A binder for this site on a DUF1868 domain-containing protein has to fit an uneven surface, made largely of loops, where charged side chains and exposed backbone lie beside aromatic and other nonpolar groups. Covering such a surface displaces water, which generally helps over nonpolar patches but is costly wherever a polar group is left without a partner.

Target sequence: MKNLTKIKFKENGEFNHFPGNTVVANLYTKQDLMEVVDIIQSRYRELPFIDKFTLTPRNSIHMTVIELLCHENRETEFWSSNLPLDTPLQEIHDYFAKQLEIFPLLDEEIHMRITEMGKQNILVEPADEASAKRLEEIRTYVSEKAGVCFPNHDRYQFHISIGYLRIPLTEEEEEEFTKVRAELTEILLEKIPTITVNRIDYTVFEDMRQFVPYHEKFK

The binder is a nanobody (VHH), starting from this sequence: EVQLVESGGGLVQPGGSLTLSCAASGFSDKNPMLAWYRQAPGKKRELVAGIIRSGISKYADSVKGRFTISRDNAKNSVYLQMNSLRAEDTAVYYCAAVFVIDDYDPTLKYYWGQGTLVTVSS

Modelled complex:
Amino acid sequence: MKNLTKIKFKENGEFNHFPGNTVVANLYTKQDLMEVVDIIQSRYRELPFIDKFTLTPRNSIHMTVIELLCHENRETEFWSSNLPLDTPLQEIHDYFAKQLEIFPLLDEEIHMRITEMGKQNILVEPADEASAKRLEEIRTYVSEKAGVCFPNHDRYQFHISIGYLRIPLTEEEEEEFTKVRAELTEILLEKIPTITVNRIDYTVFEDMRQFVPYHEKFK
Amino acid sequence: EVQLVESGGGLVQPGGSLTLSCAASGFSDKNPMLAWYRQAPGKKRELVAGIIRSGISKYADSVKGRFTISRDNAKNSVYLQMNSLRAEDTAVYYCAAVFVIDDYDPTLKYYWGQGTLVTVSS
Repeated sequence: MKNLTKIKFKENGEFNHFPGNTVVANLYTKQDLMEVVDIIQSRYRELPFIDKFTLTPRNSIHMTVIELLCHENRETEFWSSNLPLDTPLQEIHDYFAKQLEIFPLLDEEIHMRITEMGKQNILVEPADEASAKRLEEIRTYVSEKAGVCFPNHDRYQFHISIGYLRIPLTEEEEEEFTKVRAELTEILLEKIPTITVNRIDYTVFEDMRQFVPYHEKFK
Repeated sequence: EVQLVESGGGLVQPGGSLTLSCAASGFSDKNPMLAWYRQAPGKKRELVAGIIRSGISKYADSVKGRFTISRDNAKNSVYLQMNSLRAEDTAVYYCAAVFVIDDYDPTLKYYWGQGTLVTVSS
């Protein structure tokens, strides 16, 4: 059974080559958010079980709007209906760039509300009905144009990853972690109850360290 | 508990049509993708068609334009209309409920029906 975390990271926790494409809002330029991310990651570094996590670099902070394809997960359930499973990755990147016109779809701000600190991510949801509707429109548009529909499309949980849990926690570790996350949730809600999304991009990545807009990566 | 009960398989001539049905239960608030898979002798089980609760669907290339998946959310049922059947469509067809266990590192969980045989005989 394929475990994507085992492919994304080496056993020692270093980032592995894991290329693909996705539609995200990059958030690392938002100074108020990044201040809180620094607090969270610093607190994680104090955990006795921090070696079970790989924390992401600051320029990896983003919110995925809708996932597309990754090279290492060429399974029909996670693939495009428009492309053969063996399509070379660069052709996939170029194909989606042609199919998607993301910039015209985001002509107004999207507002997200922070709900809690999860195990490895800040959990968020649309802050108002207009933002929820706009995200649904974008997700539907991208899904139809790309031919990509994951089994969790209808129940997707928006989130901002600050790291990745590679090794399951023990029951005792989970109990300690729950208390830490409750404290971090209070900090999040006090300091940054909402996040404004101004830009969504079709991006490519070589690993989990950075999600680069296609047009910046390729000309 | 999750249960999937298929019906509608059988023997059909090339160019014929057949409708498969699956009654699904036990999913509460999980909202799985409902799907049809098939397995021919000597081959891996493969996705034929899938449909999520909102009605968005996907198809294998080999059946696109000939097969149609649909679901009735009120009855918790999924259907596969198979038209223009060919000998290569001969397989055991399985209804499935497919869940993503972990949104952050998506791992699939499958619940399977018993399977129903479709034979396309010239």

All structures and effects on binding described here come from a model's assessment of the interface, not from measurement. Residues are numbered sequentially along each chain, not by an antibody scheme. Each step makes one edit to the baseline, the best design up to that point.

## Step 1: Leu108

Methionine goes in place of Leu108, a binder CDR3 residue that rests against the target's Glu77 and Phe78. The edit is computed to be strongly unfavorable and is dropped. The model finds no reliable placement for the variant, so its contacts are unknown. Branched leucine may fill this space better than a longer, more flexible chain.

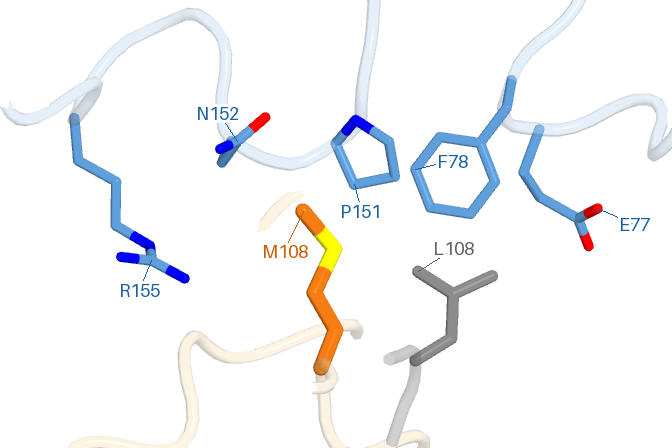
Methionine (orange) in place of Leu108 (gray), overlaid on the baseline pose, with target residues including Glu77 and Phe78 in blue. Dashes in these pictures mark polar contacts in a single prediction; the text follows the consensus of the predictions, so the two can differ.

## Step 2: Tyr59

In CDR2, the binder receives alanine in place of Tyr59, which only grazes the target's Ser81. By the model, this variant is less likely to bind, and tyrosine stays. The variant's pose is uncertain, and so faint a contact hardly explains the loss. The ring may instead support the binder's own structure.

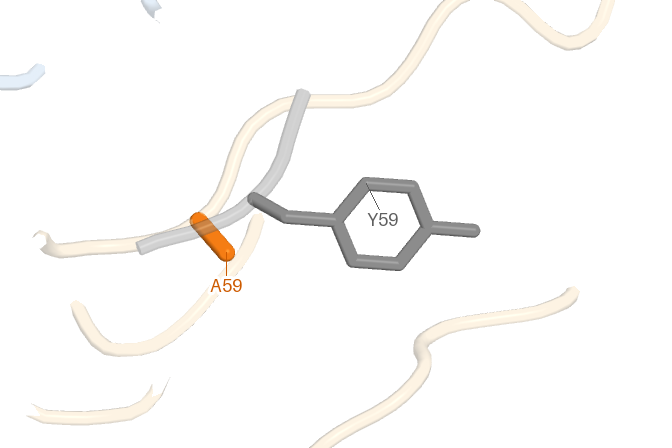
Alanine in place of Tyr59, with no target residue near enough to be drawn.

## Step 3: Lys58

This step puts glycine in place of Lys58, a CDR2 residue that hydrogen-bonds to the target backbone at Thr76, Glu77 and Trp79. The computed effect is strongly unfavorable, so the baseline stands. No dependable complex is predicted. Glycine removes an amine well suited to backbone carbonyl oxygens, and it may also loosen the binder's strand.

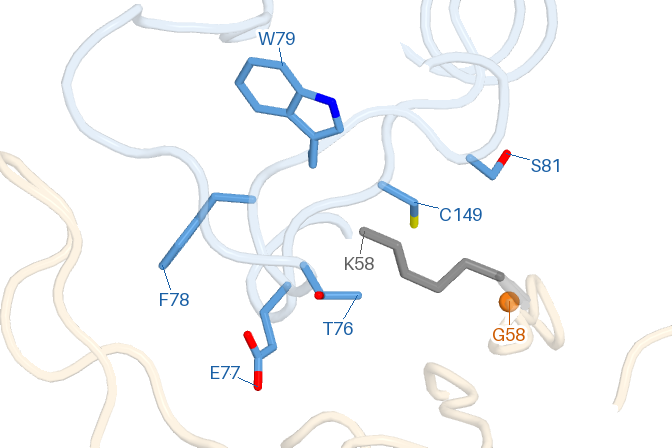
Glycine in place of Lys58, beside the target's Thr76, Glu77 and Trp79.

## Step 4: Lys58

Histidine is tried in place of Lys58, facing the same stretch of target backbone. The variant is much less likely to bind, by the model, and is set aside. Its position on the target is unresolved. Histidine can donate hydrogen bonds, but it is shorter and mostly uncharged, so it probably cannot reproduce those of lysine.

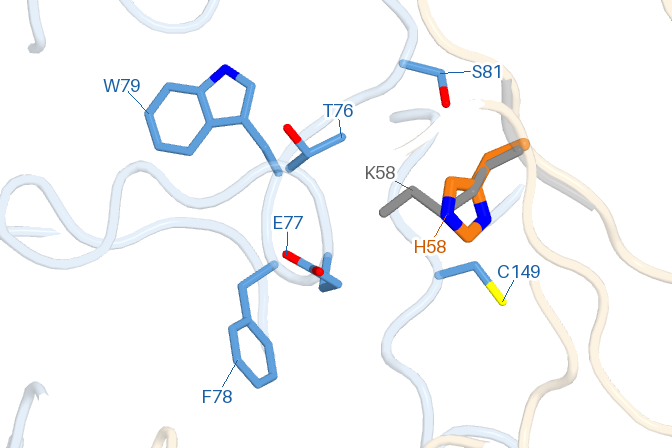
Histidine in place of Lys58, overlaid on the baseline pose near the target's Thr76, Glu77 and Trp79.

## Step 5: Val100

The edit is tryptophan in place of Val100, which lies in CDR3 against the target's Pro151 and Asn152. It is computed to be unfavorable and is not kept. The model cannot place this variant with confidence, but the large indole ring plausibly crowds a space that accommodates valine.

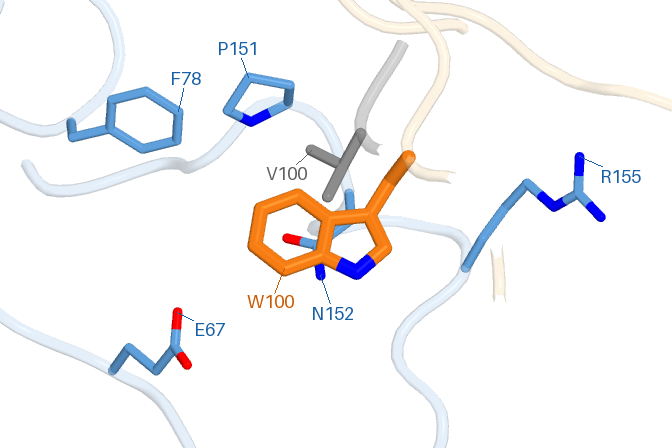
Tryptophan in place of Val100, with the target's Phe78, Pro151 and Asn152.

## Step 6: Val100

Glutamine goes in place of Val100, at the same contact with the target's Pro151 and Asn152. The computed effect is about neutral, and the baseline keeps valine. Glutamine still lies against Asn152 but leaves Pro151. The binder also loses the hydrogen bonds from Lys58 and Asp105 to the target backbone at Trp79 and Thr5, respectively. Taken with tryptophan, this suggests that the position tolerates polarity more readily than rigid bulk.

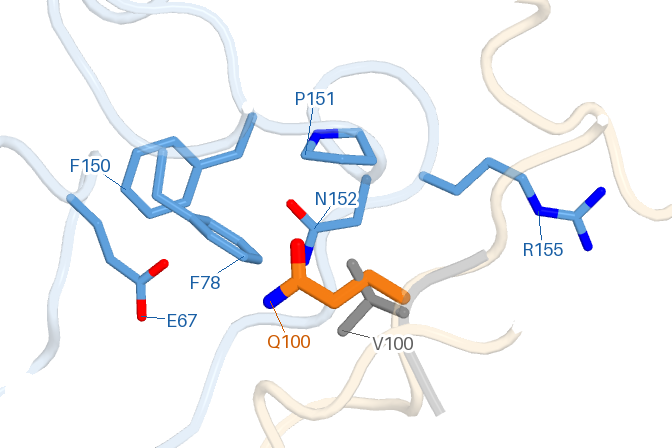
Glutamine in place of Val100, with the target's Pro151, Asn152 and Arg155.

## Step 7: Val98

CDR3 takes isoleucine in place of Val98, a residue in only marginal contact with the target's Pro151. The model rates the variant less likely to bind, so valine remains. With no trustworthy pose, the cause is unclear, although there may be little room for the added carbon.

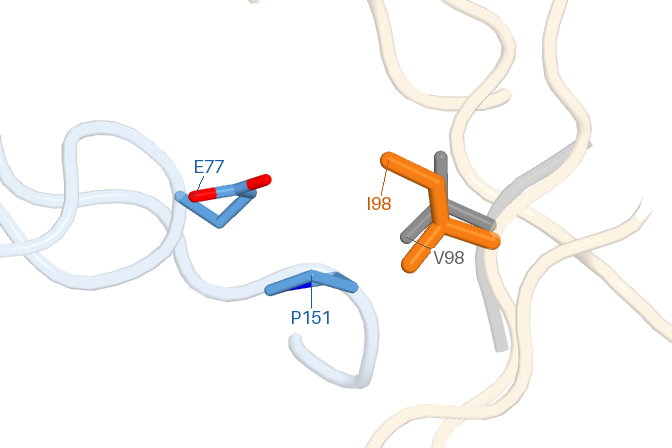
Isoleucine in place of Val98, near the target's Glu77 and Pro151.

## Step 8: Tyr104

Tryptophan is introduced in place of Tyr104, whose ring in CDR3 leans on the target's Asn121 and His159. This edit is computed to be unfavorable and is discarded. The predicted complex is too uncertain to show new contacts. A larger ring without the hydroxyl may be a poorer match for these polar neighbors.

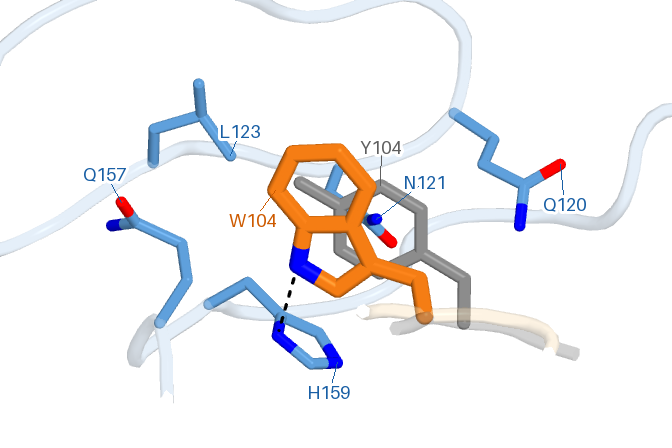
Tryptophan in place of Tyr104, with the target's Gln120, Asn121 and His159.

## Step 9: Ile56

The binder receives leucine in place of Ile56, a CDR2 residue that sits against the target's Cys149. By the model, binding is about as likely as before, and the baseline is unchanged. Leucine keeps the Cys149 contact, while the binder's Tyr37 loses its packing against the target's Glu77. Either isomer appears to supply adequate nonpolar surface here.

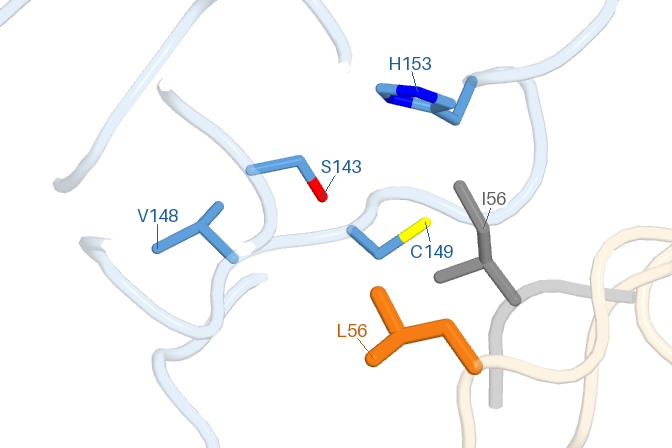
Leucine in place of Ile56, beside the target's Cys149 and His153.

## Step 10: Lys58

Glutamate goes in place of Lys58, reversing the charge of the binder residue that bonds to the target backbone at Thr76, Glu77 and Trp79. The result is computed to be strongly unfavorable, and lysine is retained. No reliable pose emerges. A carboxylate cannot donate hydrogen bonds to carbonyl oxygens, and the target's Glu77 may also repel it.

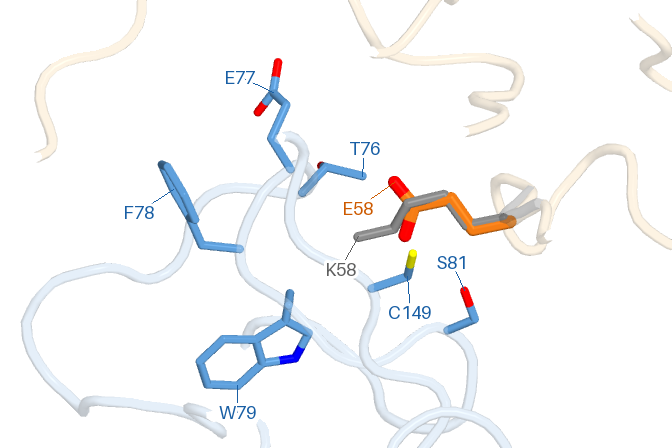
Glutamate in place of Lys58, overlaid on the baseline pose near the target's Thr76, Glu77 and Trp79.

## Step 11: Tyr104

This step puts glutamate in place of Tyr104, removing the binder ring that meets the target's Asn121 and His159. The edit is computed to be favorable and enters the baseline. Glu104 hydrogen-bonds to the target's Asn121 and Ser161 and lies along Gln120 and His159.

Elsewhere, the binder's Asp103 gains contact with the target's Tyr156, while its Tyr37 loses packing with target Glu77 and its Lys58 loses the bond to target Trp79. The polar patch seems to reward a good hydrogen-bond acceptor over aromatic bulk, which also fits the tryptophan result.

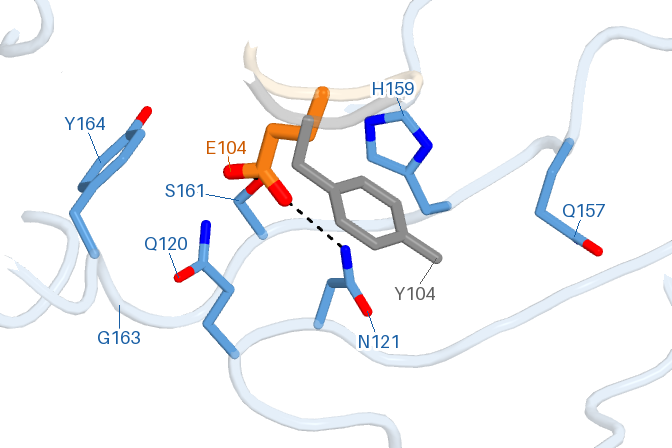
Glutamate in place of Tyr104, with the target's Gln120, Asn121, His159 and Ser161.

## Step 12: Thr107

On the baseline carrying Glu104, arginine goes in place of Thr107, a CDR3 residue that just brushes the target's Met1 and Lys2. The variant is less likely to bind, by the model, and is dropped. Arginine settles against Met1, and the backbone of the binder's Lys30 gains a hydrogen bond to the target's Arg155. These gains do not explain the loss, though a positive charge near Lys2 may be costly.

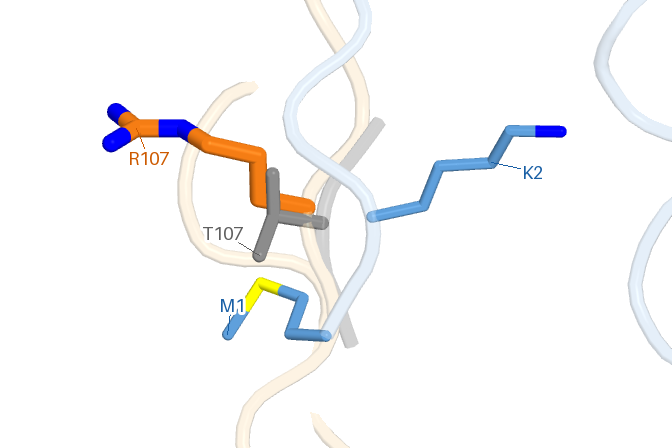
Arginine in place of Thr107, next to the target's Met1 and Lys2.

## Step 13: Val98

Isoleucine in place of Val98 is tested with Glu104 now present, the valine still only skimming the target's Pro151. Again the edit is computed to be unfavorable and is not kept.

Isoleucine makes fuller contact with Pro151, but the binder's Val100 loses its own, and Asp103 parts from the target's Asn152 and Tyr156. The binder's Lys58 regains its bond to target Trp79, and Glu104 reaches target Gly118 and Lys119, apparently without compensating. The larger side chain may push CDR3 out of position.

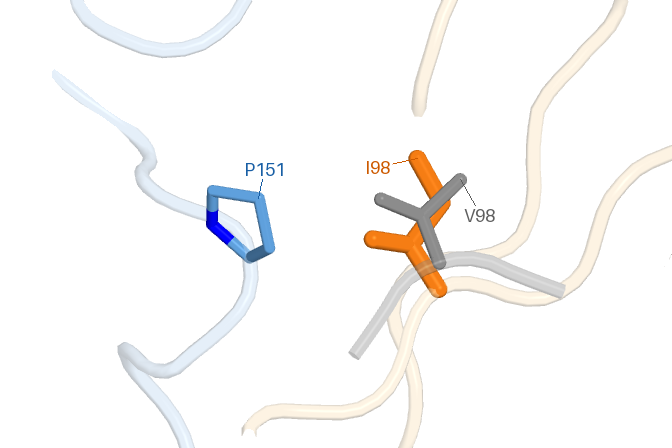
Isoleucine in place of Val98, with the target's Pro151.

## Step 14: Asp105

The edit is isoleucine in place of Asp105, a CDR3 residue that touches the target's Leu4 and hydrogen-bonds to both the side chain and backbone of Thr5. By the model, binding becomes less likely, so aspartate stays.

Isoleucine contacts the target's Gln120 instead, and the binder's Asp103 loses its contacts with target Asn152, Tyr156 and Gln157. Binder residues Lys58, Glu104 and Leu108 gain contacts with Trp79, Lys119 and Met1, respectively. The bonds to Thr5 probably hold the loop in a way that a hydrocarbon side chain cannot.

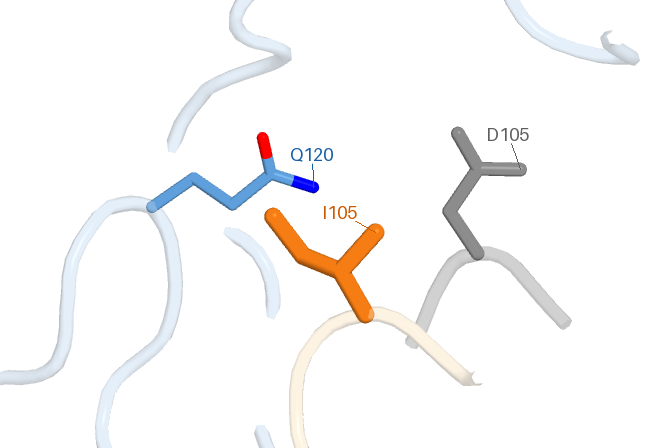
Isoleucine in place of Asp105, with the earlier binder overlaid on the new pose near the target's Gln120.

## Step 15: Pro106

Arginine goes in place of Pro106, whose ring in CDR3 rests on the target's Phe78. The edit is computed to be strongly favorable and joins Glu104 in the baseline.

Arg106 keeps the Phe78 contact and also lies against the target's Leu4 and Phe150. It forms a salt bridge with target Glu67 and a hydrogen bond to the backbone of Leu68, while its own backbone bonds to Lys2. Among other shifts, the binder's Lys58 trades a backbone bond at target Cys149 for one at Trp79, and Asp103 leaves target Tyr156 and Gln157. Arginine likely suits this site because its long stem covers nonpolar surface while its charged tip reaches an acid and a backbone carbonyl.

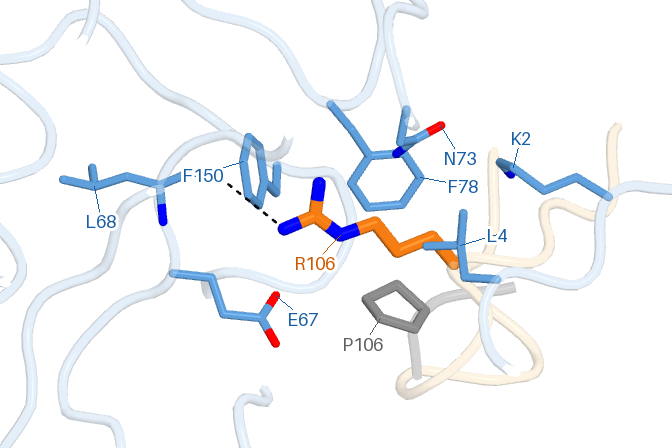
Arginine in place of Pro106, among the target's Leu4, Glu67, Leu68, Phe78 and Phe150.

## Step 16: Lys58

With Arg106 present, the binder takes alanine in place of Lys58, which bonds to the target backbone at Thr76, Glu77 and Trp79 and touches Cys149. The computed effect is unfavorable, and lysine remains. Alanine keeps only the Cys149 contact, and Arg106 loses touch with the target's Phe150.

The missing hydrogen bonds are the likely cost. The penalty is milder than for earlier edits here, perhaps because Arg106 steadies the complex, but both the substitution and the baseline differ.

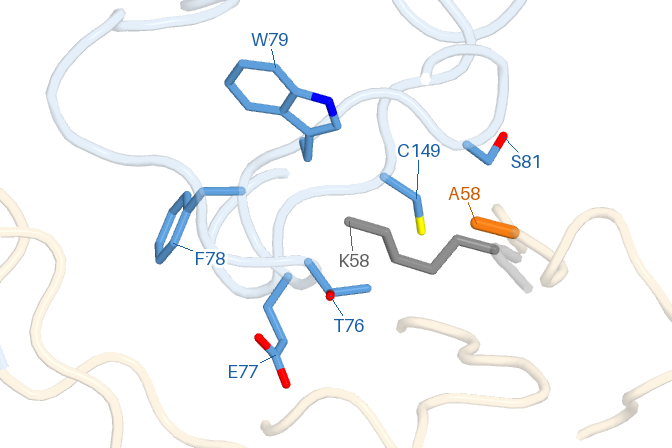
Alanine in place of Lys58, with the target's Thr76, Glu77, Trp79 and Cys149.

## Step 17: Pro32

Tyrosine goes in place of Pro32, a CDR1 residue with no consistent target contact. The variant is more likely to bind, by the model, and the edit is kept. Tyr32 makes only glancing contact with the target's Pro151, but the neighboring binder residue Asn31 now meets target Arg155, while Lys58 loses its packing with target Cys149. The benefit may be indirect, with the removal of proline letting CDR1 settle differently.

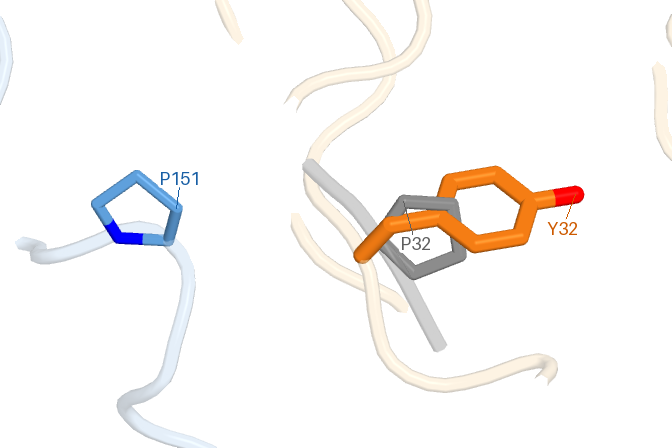
Tyrosine in place of Pro32, near the target's Pro151.

## The resulting design

The best design overall carries tyrosine in place of Pro32, glutamate in place of Tyr104 and arginine in place of Pro106. By the model, it is far more likely to bind than the start, and its interface is predicted with confidence.

Final sequence: EVQLVESGGGLVQPGGSLTLSCAASGFSDKNYMLAWYRQAPGKKRELVAGIIRSGISKYADSVKGRFTISRDNAKNSVYLQMNSLRAEDTAVYYCAAVFVIDDEDRTLKYYWGQGTLVTVSS

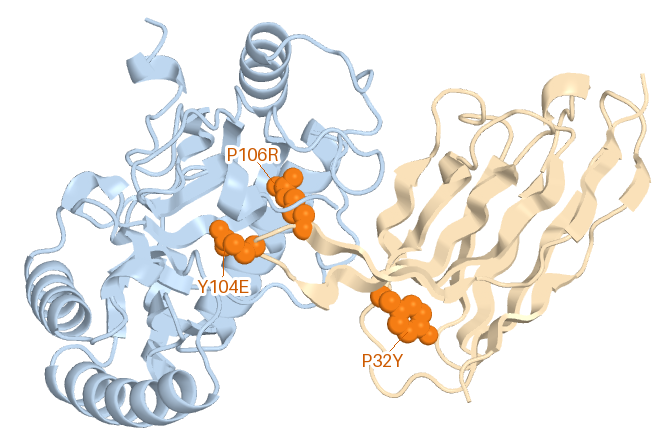
The final complex, with the target in pale blue, the binder in pale orange and the side chains that differ from the start as orange spheres.

## What the target asks of a binder

The predictions favor long, positively charged side chains at two binder positions. Arg106 spans the target's Leu4, Phe78 and Phe150 to pair with Glu67, and Lys58 donates hydrogen bonds to the target backbone around Thr76 and Trp79. They favor acidic side chains at binder positions 104 and 105, where Asp105 holds the target's Thr5. In the final model, Glu104 forms a salt bridge with the target's Lys8 and lies against Tyr164, so its partners differ from those seen when it is introduced and are less certain.

For packing, the model prefers leucine to methionine at binder position 108, against the target's Glu77 and Phe78, and accepts isoleucine or leucine at 56 and valine or glutamine at 100. It also prefers tyrosine to proline at 32. Hydrogen bonds from the binder's Tyr37 and Tyr110 to target Glu77, and from Ser54 to target Asp154, appear in both the starting and final models, though no edit tests them.

The predictions argue against replacing the binder's Lys58, adding bulk at 98, or placing tryptophan at 100 or 104, isoleucine at 105 or arginine at 107. Added charge appears to help where the target offers it a specific partner.